# Designing a minibinder against FAD assembly factor SdhE

The target is FAD assembly factor SdhE from Gammaproteobacteria.

Target sequence: MREMREMREQREDDRQYDRVLWRSRRGMLELDLVLVDFARARYALLPCVEQAAYRGLLDQDDWTVWDWLQRRATPPAAYAAIVESIVAFVADGVHQRRE

Starting binder: SLSFADEIIRLRDEYRSEAQKELLKKGGLTEEELKKYLELFKEAVLKVYRENKEKEGWKNYSEEEAREMIAIEQRQFTKYFNRLMERLAQ

Computed backbone of the complex, before any changes:
Amino acid sequence: MREMREMREQREDDRQYDRVLWRSRRGMLELDLVLVDFARARYALLPCVEQAAYRGLLDQDDWTVWDWLQRRATPPAAYAAIVESIVAFVADGVHQRRE
Amino acid sequence: SLSFADEIIRLRDEYRSEAQKELLKKGGLTEEELKKYLELFKEAVLKVYRENKEKEGWKNYSEEEAREMIAIEQRQFTKYFNRLMERLAQ
């Protein structure tokens, strides 16, 4: 019984991850280069509260998210930490801006 | 072969591109015009889903799940254009 519940919870986590990857593909080149790579590299390793913040970030419009990532606007407190995590990921150079 | 998610994204980008061209040509979109693009997108996705639902990998998506994914994309599409029009009005 516990093993079956744990398997279902793992399958649910895999489905959540797949949806996060789909939701990270925004159709804005600059966002896609950042968000897709971040989601692949970091999402599964984030604490649950930061995973929820990322999913909430994906509910925001593309222009708002881009303004936060470019520091043209201050994100709400709920998103401040996840935005800093994404900016740090880009600054670490693991994301390639070119092809 | 493309996944269902790949096809939703392709169709979203196609209809978004068409809507953006019209917005730039006319200097804006009305709510009625935007709604027409959203419905055309929805109809196109449902058509592709129904034509391909028996394919391996697509069998995992019920029509209910497909409609949920469409609704999510419609909300994002709407937010994209509302924000774009706000920025252009500045």
């Amino acid at each position: 019984m516990r093993e079956m519940r744990e398997m279902r919870e793992q399958r649910e986590d895999d489905r959540q991850y797949d949806r996060v990857l789909w939701r990270s593909r925004r159709g804005m080149l600059e966002l896609d280069l950042v968000l897709v790579d971040f989601a692949r590299a970091r999402y599964a390793l984030l604490p649950c509260v930061e995973q929820a913040a990322y999913r909430g970030l994906l509910d925001q419009d593309d222009w708002t998210v881009w303004d936060w990532l470019q520091r043209r606007a201050t994100p709400p407190a709920a998103y401040a930490a996840i935005v800093e995590s994404i900016v740090a990921f880009v600054a670490d150079g693991v994301h390639q801006r070119r092809e | 072969s493309l996944s269902f998610a790949d096809e939703i994204i392709r169709l979203r980008d196609e209809y978004r591109s068409e809507a953006q061209k019209e917005l730039l040509k006319k200097g804006g979109l009305t709510e009625e015009e935007l709604k027409k693009y959203l419905e055309l997108f929805k109809e196109a996705v449902l058509k592709v889903y129904r034509e391909n639902k028996e394919k391996e990998g697509w069998k995992n998506y019920s029509e209910e799940e497909a409609r949920e994914m469409i609704a999510i994309e419609q909300r994002q599409f709407t937010k994209y254009f509302n924000r774009l029009m706000e920025r252009l009005a500045q």

None of these binders has been made or tested, so all structures and binding effects are predictions.

## The helices facing target Trp22 and Trp63

Problem: In binder helix 3, Met69 rests against target Trp22, and Gln76 hydrogen-bonds to the backbone of target Gln60. Does a variant with M69W and Q76E at least match the starting design?

Solution: No, it is predicted to fall far short, with no reliable placement on the target. Tryptophan may be too bulky, and glutamate cannot donate a hydrogen bond as glutamine can. The starting design remains the running best.

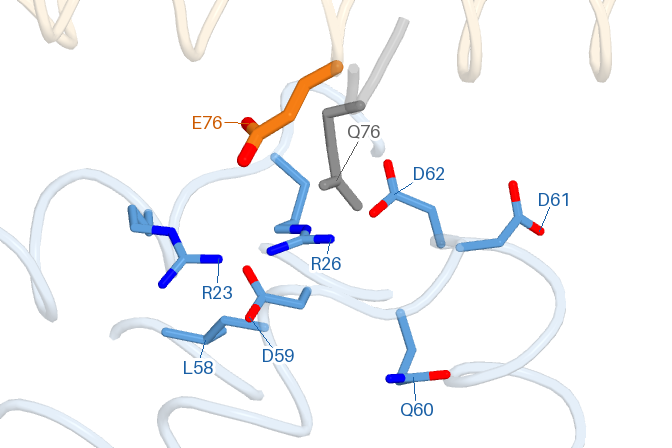
Q76E near target Asp59, Gln60 and Asp61, with the old side chain gray, the new one orange and target residues blue. Each close-up shows one of several predicted models, with close polar atoms joined by dashes; the text follows the consensus of the predictions, so the two can differ.

Problem: Binder Asp6, in helix 1, forms a salt bridge with target Arg25. Binder Arg87, in helix 3, pairs with target Asp67 and lies against Trp63. How do D6Q and R87I alter recognition?

Solution: Predicted recognition worsens sharply, and the binding position becomes uncertain. Each replacement removes a complementary charge, so either could be responsible.

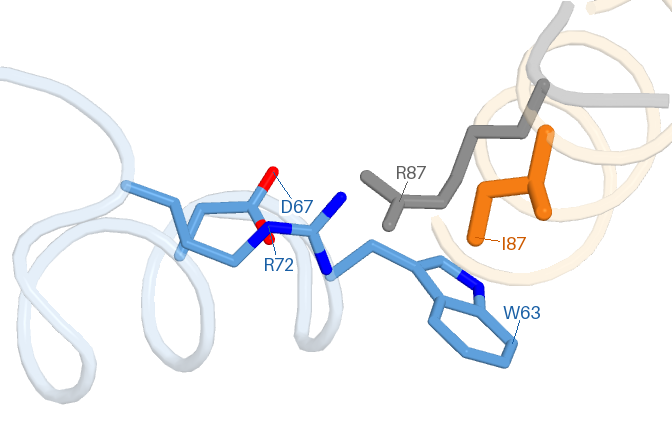
R87I, overlaid on the earlier pose, with target Trp63, Asp67 and Arg72.

Problem: Binder Met69 touches target Trp22, while binder Tyr80, in helix 3, contacts target Asp62 and Trp63. Should we expect M69F with Y80R to improve binding?

Solution: No, expect a large decline. Phe69 still meets Trp22, and Arg80 forms a salt bridge with Asp62 but leaves Trp63. Binder Ile72 and Glu73 also lose Trp22. The new charge pair apparently cannot offset the losses at both tryptophans.

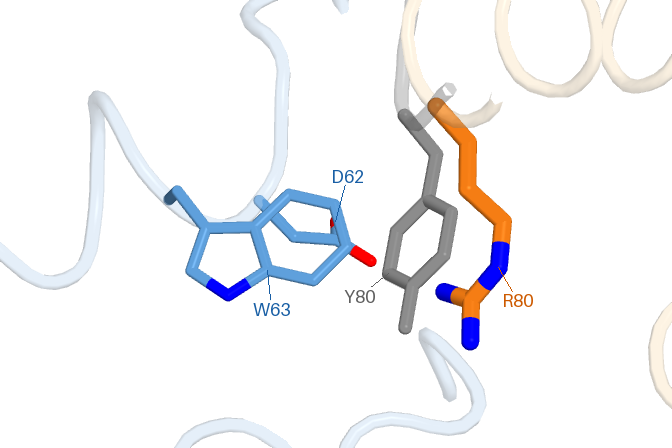
Y80R beside target Asp62 and Trp63.

Problem: Binder Ile9, in helix 1, sits against target Trp22 and Arg25. Is the I9V variant a stronger or weaker binder than the running best?

Solution: It is predicted to be stronger and becomes the running best. Val9 keeps only the Arg25 contact. A shorter nonpolar side chain may ease crowding near Trp22, though the contacts alone do not explain the gain.

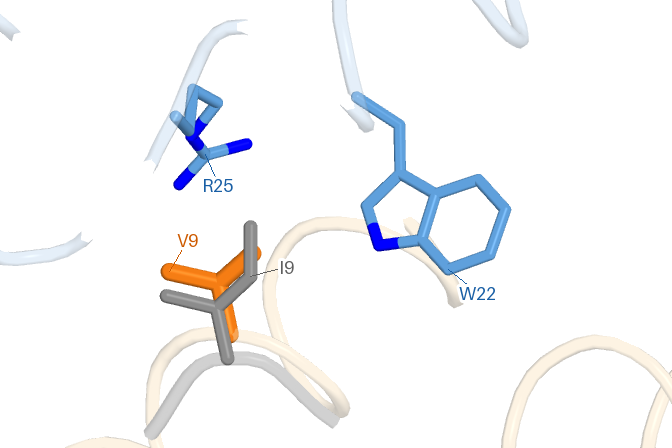
I9V beside target Trp22 and Arg25.

Problem: In the running best, binder Arg87 lies along target Trp63. What verdict does R87Q earn?

Solution: Unfavourable, as predicted binding goes down. Gln87 only grazes Trp63, and binder Arg16 loses its contacts with target Gly27 and Asp62. Arginine's long, positively charged side chain probably covers the aromatic ring better.

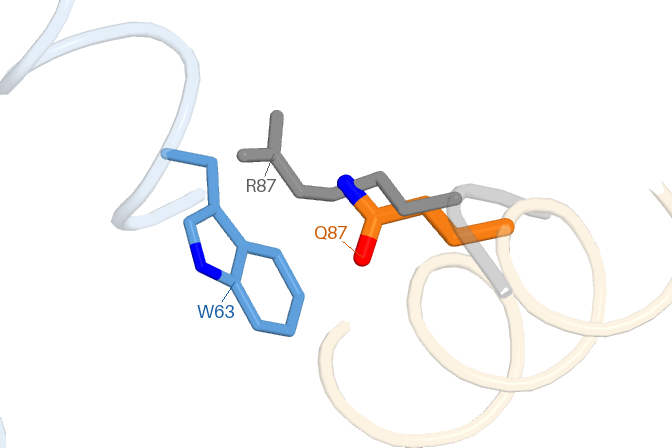
R87Q beside target Trp63.

## The face along target Trp22 to Gly27

Problem: Binder Asp6 pairs with target Arg25, and binder Ile72, in helix 3, nestles against target Trp22 and Arg23. Does the variant with D6P and I72V at least equal the running best?

Solution: No, it is predicted to be much weaker, and the model finds no dependable complex. Proline removes the charge and may distort helix 1, while valine offers less surface for packing.

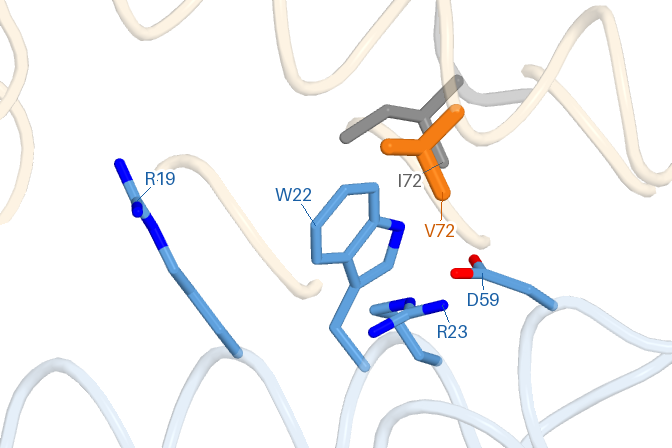
I72V among target Arg19, Trp22, Arg23 and Asp59.

Problem: Next to binder Ile72, which touches target Trp22 and Arg23, binder Glu73 leans on Trp22 and hydrogen-bonds to it. How do I72E and E73D change recognition?

Solution: Predicted recognition deteriorates greatly, leaving no clear binding position. Glutamate puts a charge into a nonpolar contact, and aspartate may be too short to reach the tryptophan's ring nitrogen.

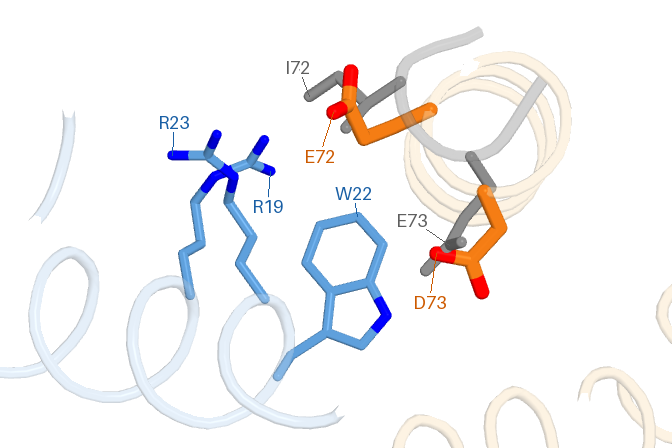
I72E and E73D near target Arg19, Trp22 and Arg23.

Problem: Binder Arg16, in helix 1, hydrogen-bonds to the backbone of target Arg26 and Gly27 and pairs with Asp62. Binder Ile72 contacts target Trp22 and Arg23. Would R16Y with I72L bring an improvement?

Solution: No, a steep decline is expected, with no trustworthy pose. Tyrosine cannot form the salt bridge, which is a plausible cause, although leucine's different branching may contribute.

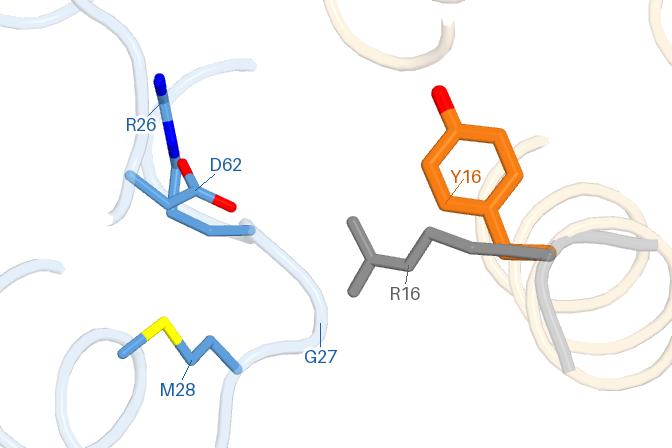
R16Y, overlaid on the earlier pose, with target Arg26, Gly27, Met28 and Asp62.

Problem: Binder Arg12, in helix 1, hydrogen-bonds to the backbone of target Arg25 and rests on Arg26. Which describes the R12A variant, stronger or weaker than the running best?

Solution: Far weaker, by prediction, and it cannot be placed with confidence. Alanine has neither the reach nor the side-chain hydrogen-bond donors of arginine, which suggests that Arg12 anchors the binder to this loop.

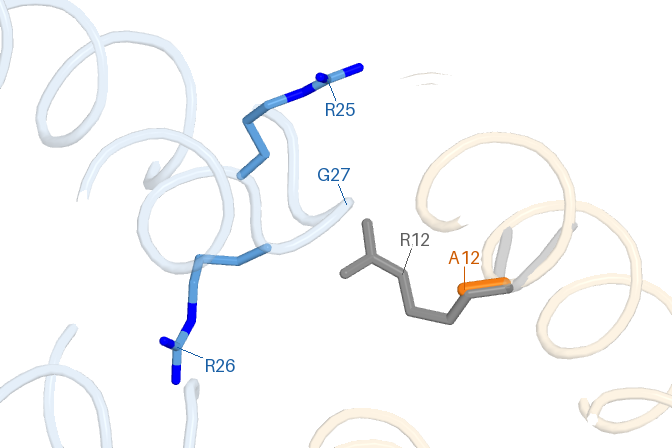
R12A, overlaid on the earlier pose, with target Arg25, Arg26 and Gly27.

## Around target Asp59, Asp61 and Trp22

Problem: Binder Glu32, in helix 2, has no lasting contact with the target. Binder Lys79, in helix 3, hydrogen-bonds to the backbone of target Asp59 and touches Asp61. What is the verdict on E32A with K79L?

Solution: Favourable: predicted binding goes up, and this variant becomes the running best. Leu79 keeps the Asp61 contact, while binder Arg75 takes over the bond to Asp59. That exchange may help, but Ala32, though it makes no steady contact either, could share the credit.

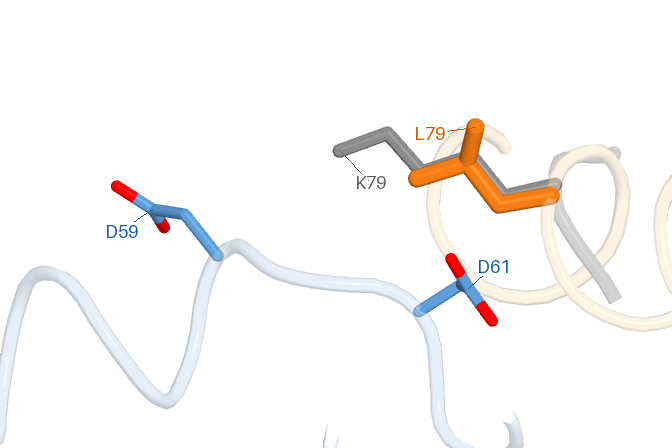
K79L beside target Asp59 and Asp61.

Problem: Binder Glu73 hydrogen-bonds to target Trp22, and binder Arg75, also in helix 3, to the backbone of target Asp59. Is a variant with E73Y and R75H at least as good as the running best?

Solution: No, it falls well short in the prediction, with no settled pose. Tyrosine may crowd Trp22, and histidine may not reach Asp59.

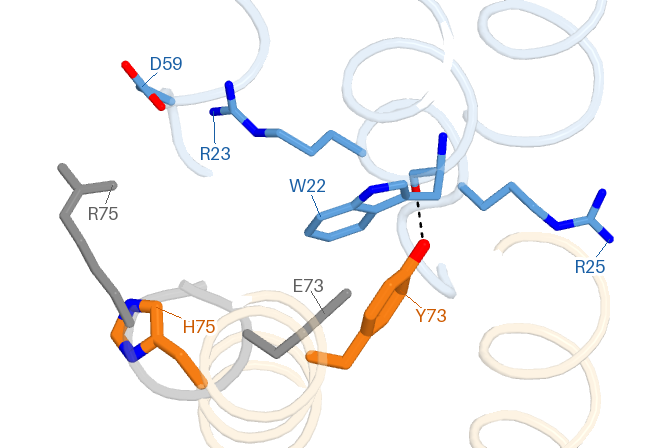
E73Y and R75H with target Trp22, Arg23, Arg25 and Asp59.

Problem: In binder helix 1, Ala5 touches target Trp22 and Val9 touches target Arg25. What do A5L and V9T do to recognition?

Solution: Predicted recognition becomes much worse. Leu5 still meets Trp22, now joined by binder Ile8, but Thr9 only brushes Trp22 and Arg25. Extra bulk at position 5 may shift the helix, or polar threonine may suit this spot poorly.

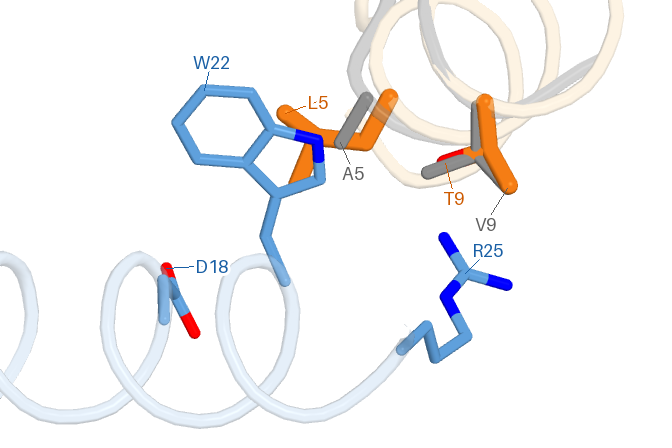
A5L and V9T near target Asp18, Trp22 and Arg25.

Problem: Binder Ala5 lies against target Trp22. If we introduce A5K alone, should the binder improve?

Solution: No, expect a major decline, with no credible docking position. Together with the leucine variant, this suggests there is little room here. Lysine's charge may also be unwelcome near target Arg25.

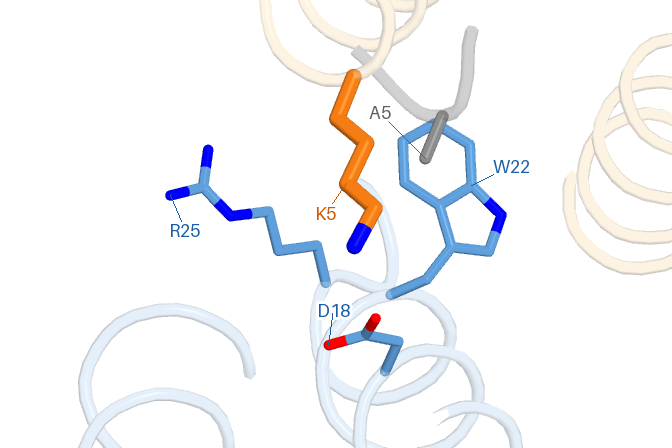
A5K near target Asp18, Trp22 and Arg25.

## Around target Asp62 and Arg19

Problem: Binder Ile8, in helix 1, hardly reaches target Trp22. Binder Arg16 bonds to the backbone of target Arg26, touches Gly27 and pairs with Asp62. With I8L and R16K, is the variant stronger or weaker than the running best?

Solution: Stronger, according to the prediction, so both replacements join the running best. Leu8 settles against Trp22. Lys16 keeps arginine's contacts and also bonds to the Gly27 backbone, while binder Tyr80 gains contact with target Met28. Closer packing at either site could explain the gain.

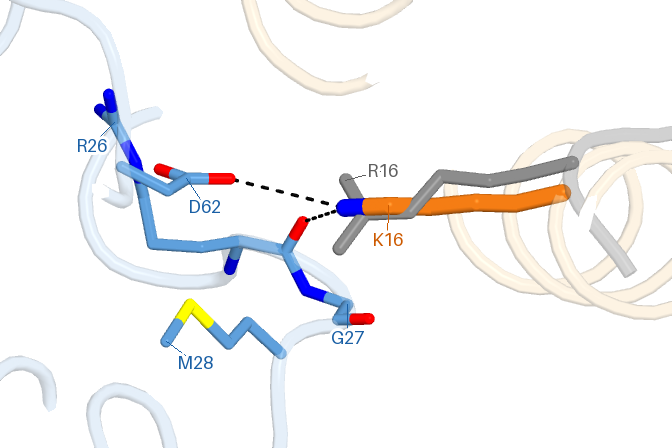
R16K with target Arg26, Gly27, Met28 and Asp62.

Problem: In binder helix 3, Glu68 forms a salt bridge with target Arg19, and Ile72 rests on target Trp22 and Arg23. How would you judge E68D with I72Y?

Solution: Neutral, since predicted binding is about flat, and the running best stands. Tyr72 keeps the packing and adds hydrogen bonds to target Arg26 and the Leu58 backbone. Asp68 loses Arg19, and binder Lys16 no longer rests on target Gly27. Gains and losses may cancel, or may each matter little.

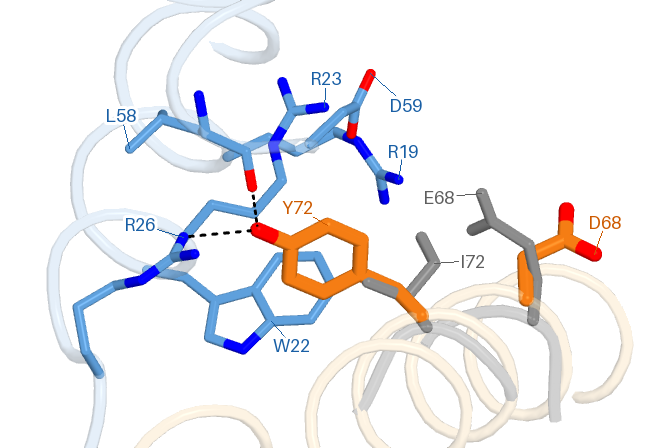
I72Y and E68D with target Arg19, Trp22, Arg23, Arg26 and Leu58.

Problem: Binder Lys16 links target Arg26, Gly27 and Asp62, while binder Tyr80 contacts target Met28, Asp62 and Trp63. Does the variant with K16R and Y80F hold level with the running best?

Solution: No, it is predicted to be weaker. Arg16 makes the same contacts as lysine, but Phe80 loses Met28. The missing hydroxyl may matter, though the return to arginine could also be responsible.

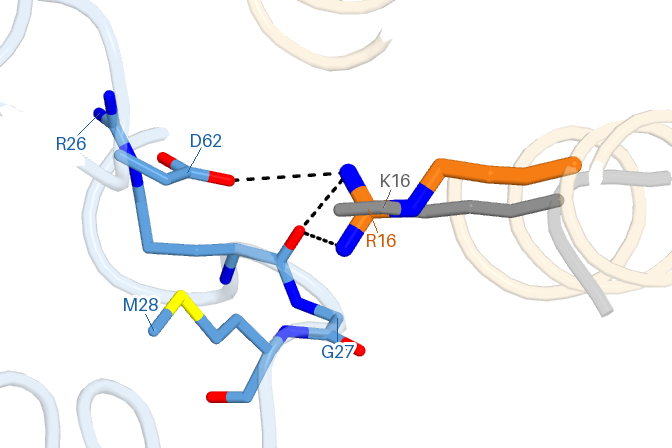
K16R with target Arg26, Gly27, Met28 and Asp62.

Problem: Binder Lys16 bonds to the backbone of target Arg26 and Gly27 and pairs with Asp62. How does K16L alone affect recognition?

Solution: Predicted recognition worsens drastically, and no convincing pose remains. Leucine's side chain can form neither hydrogen bonds nor a salt bridge. As the tyrosine variant also suggests, this site seems to need a positively charged donor.

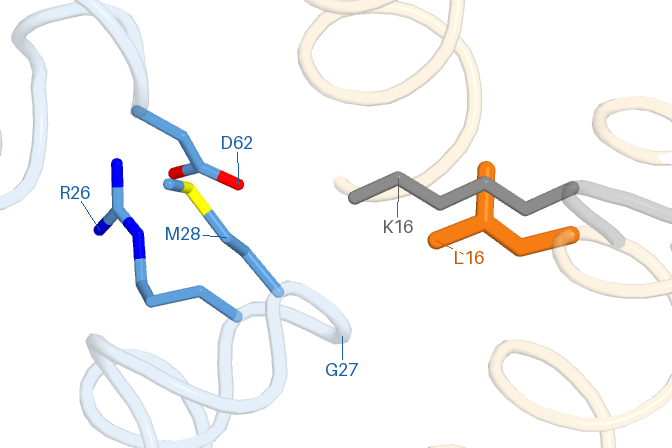
K16L with target Arg26, Gly27, Met28 and Asp62.

Problem: Binder Ile72 contacts target Trp22 and Arg23, and binder Leu84, further along helix 3, contacts target Trp63. Should I72W with L84Q improve the binder?

Solution: No, expect no meaningful change, so neither is kept. Both new residues retain those contacts, and Trp72 adds a hydrogen bond to target Asp59, while binder Glu68 loses target Arg19. Position 72 appears to have room for a large ring.

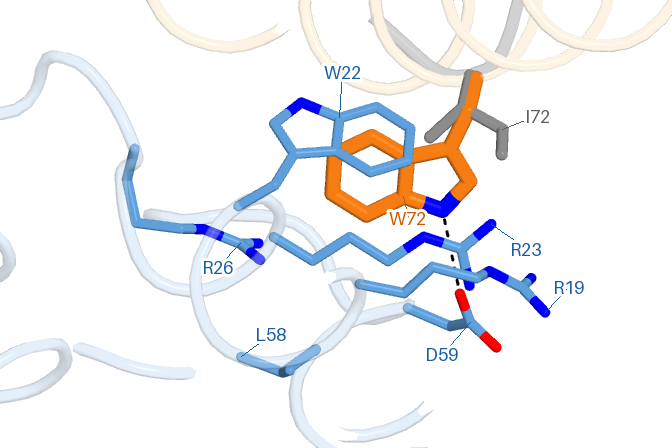
I72W with target Arg19, Trp22, Arg23 and Asp59.

Problem: Binder Glu68 pairs with target Arg19. Is the E68I variant stronger or weaker than the running best?

Solution: Neither; it is predicted to bind about equally, and the running best stays. Ile68 makes no persistent target contact, so the salt bridge probably contributes little, consistent with the other variants that lose it.

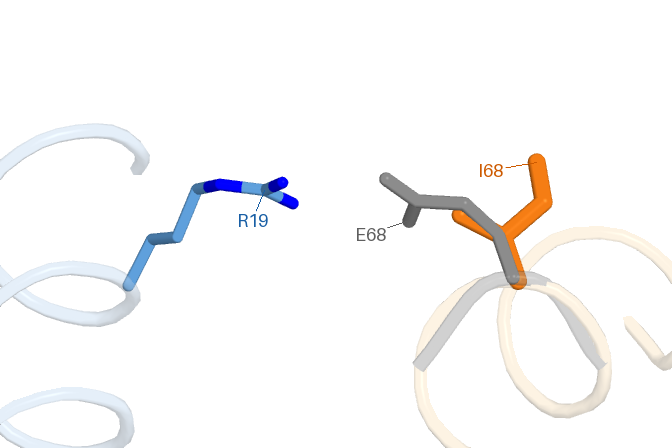
E68I beside target Arg19.

## What SdhE wants from a binder

The best design carries I8L, I9V, R16K, E32A and K79L. It has a confidently modelled interface and is predicted to bind far better than the start.

Final binder: SLSFADELVRLRDEYKSEAQKELLKKGGLTEAELKKYLELFKEAVLKVYRENKEKEGWKNYSEEEAREMIAIEQRQFTLYFNRLMERLAQ

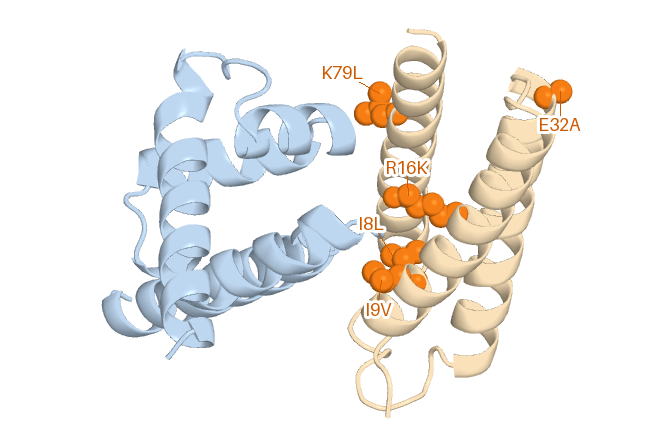
The final complex, with the target pale blue, the binder pale orange and side chains that differ from the start as orange spheres.

The predictions favor long, positively charged hydrogen-bond donors facing the target's Arg25 to Gly27 loop: arginine at binder position 12, and lysine or arginine at 16, which also pairs with target Asp62. Around target Trp22 and Arg25, they favor a small residue at binder position 5 and valine at 9. At target Trp63, they prefer binder Arg87 to glutamine.

Evidence from paired replacements is less certain. It supports binder Leu8, Met69 and Glu73 against target Trp22, Asp6 against Arg25, Tyr80 against Trp63, and Arg75, Gln76 and Leu79 along target Asp59 to Asp61. Binder position 72 appears to accept isoleucine or a large aromatic residue, position 84 tolerates glutamine, and the salt bridge from position 68 looks dispensable.

The predictions argue against stripping the charged donors from binder positions 12 and 16, putting a long side chain at 5, or giving up packing on the target's tryptophans for a new charge pair.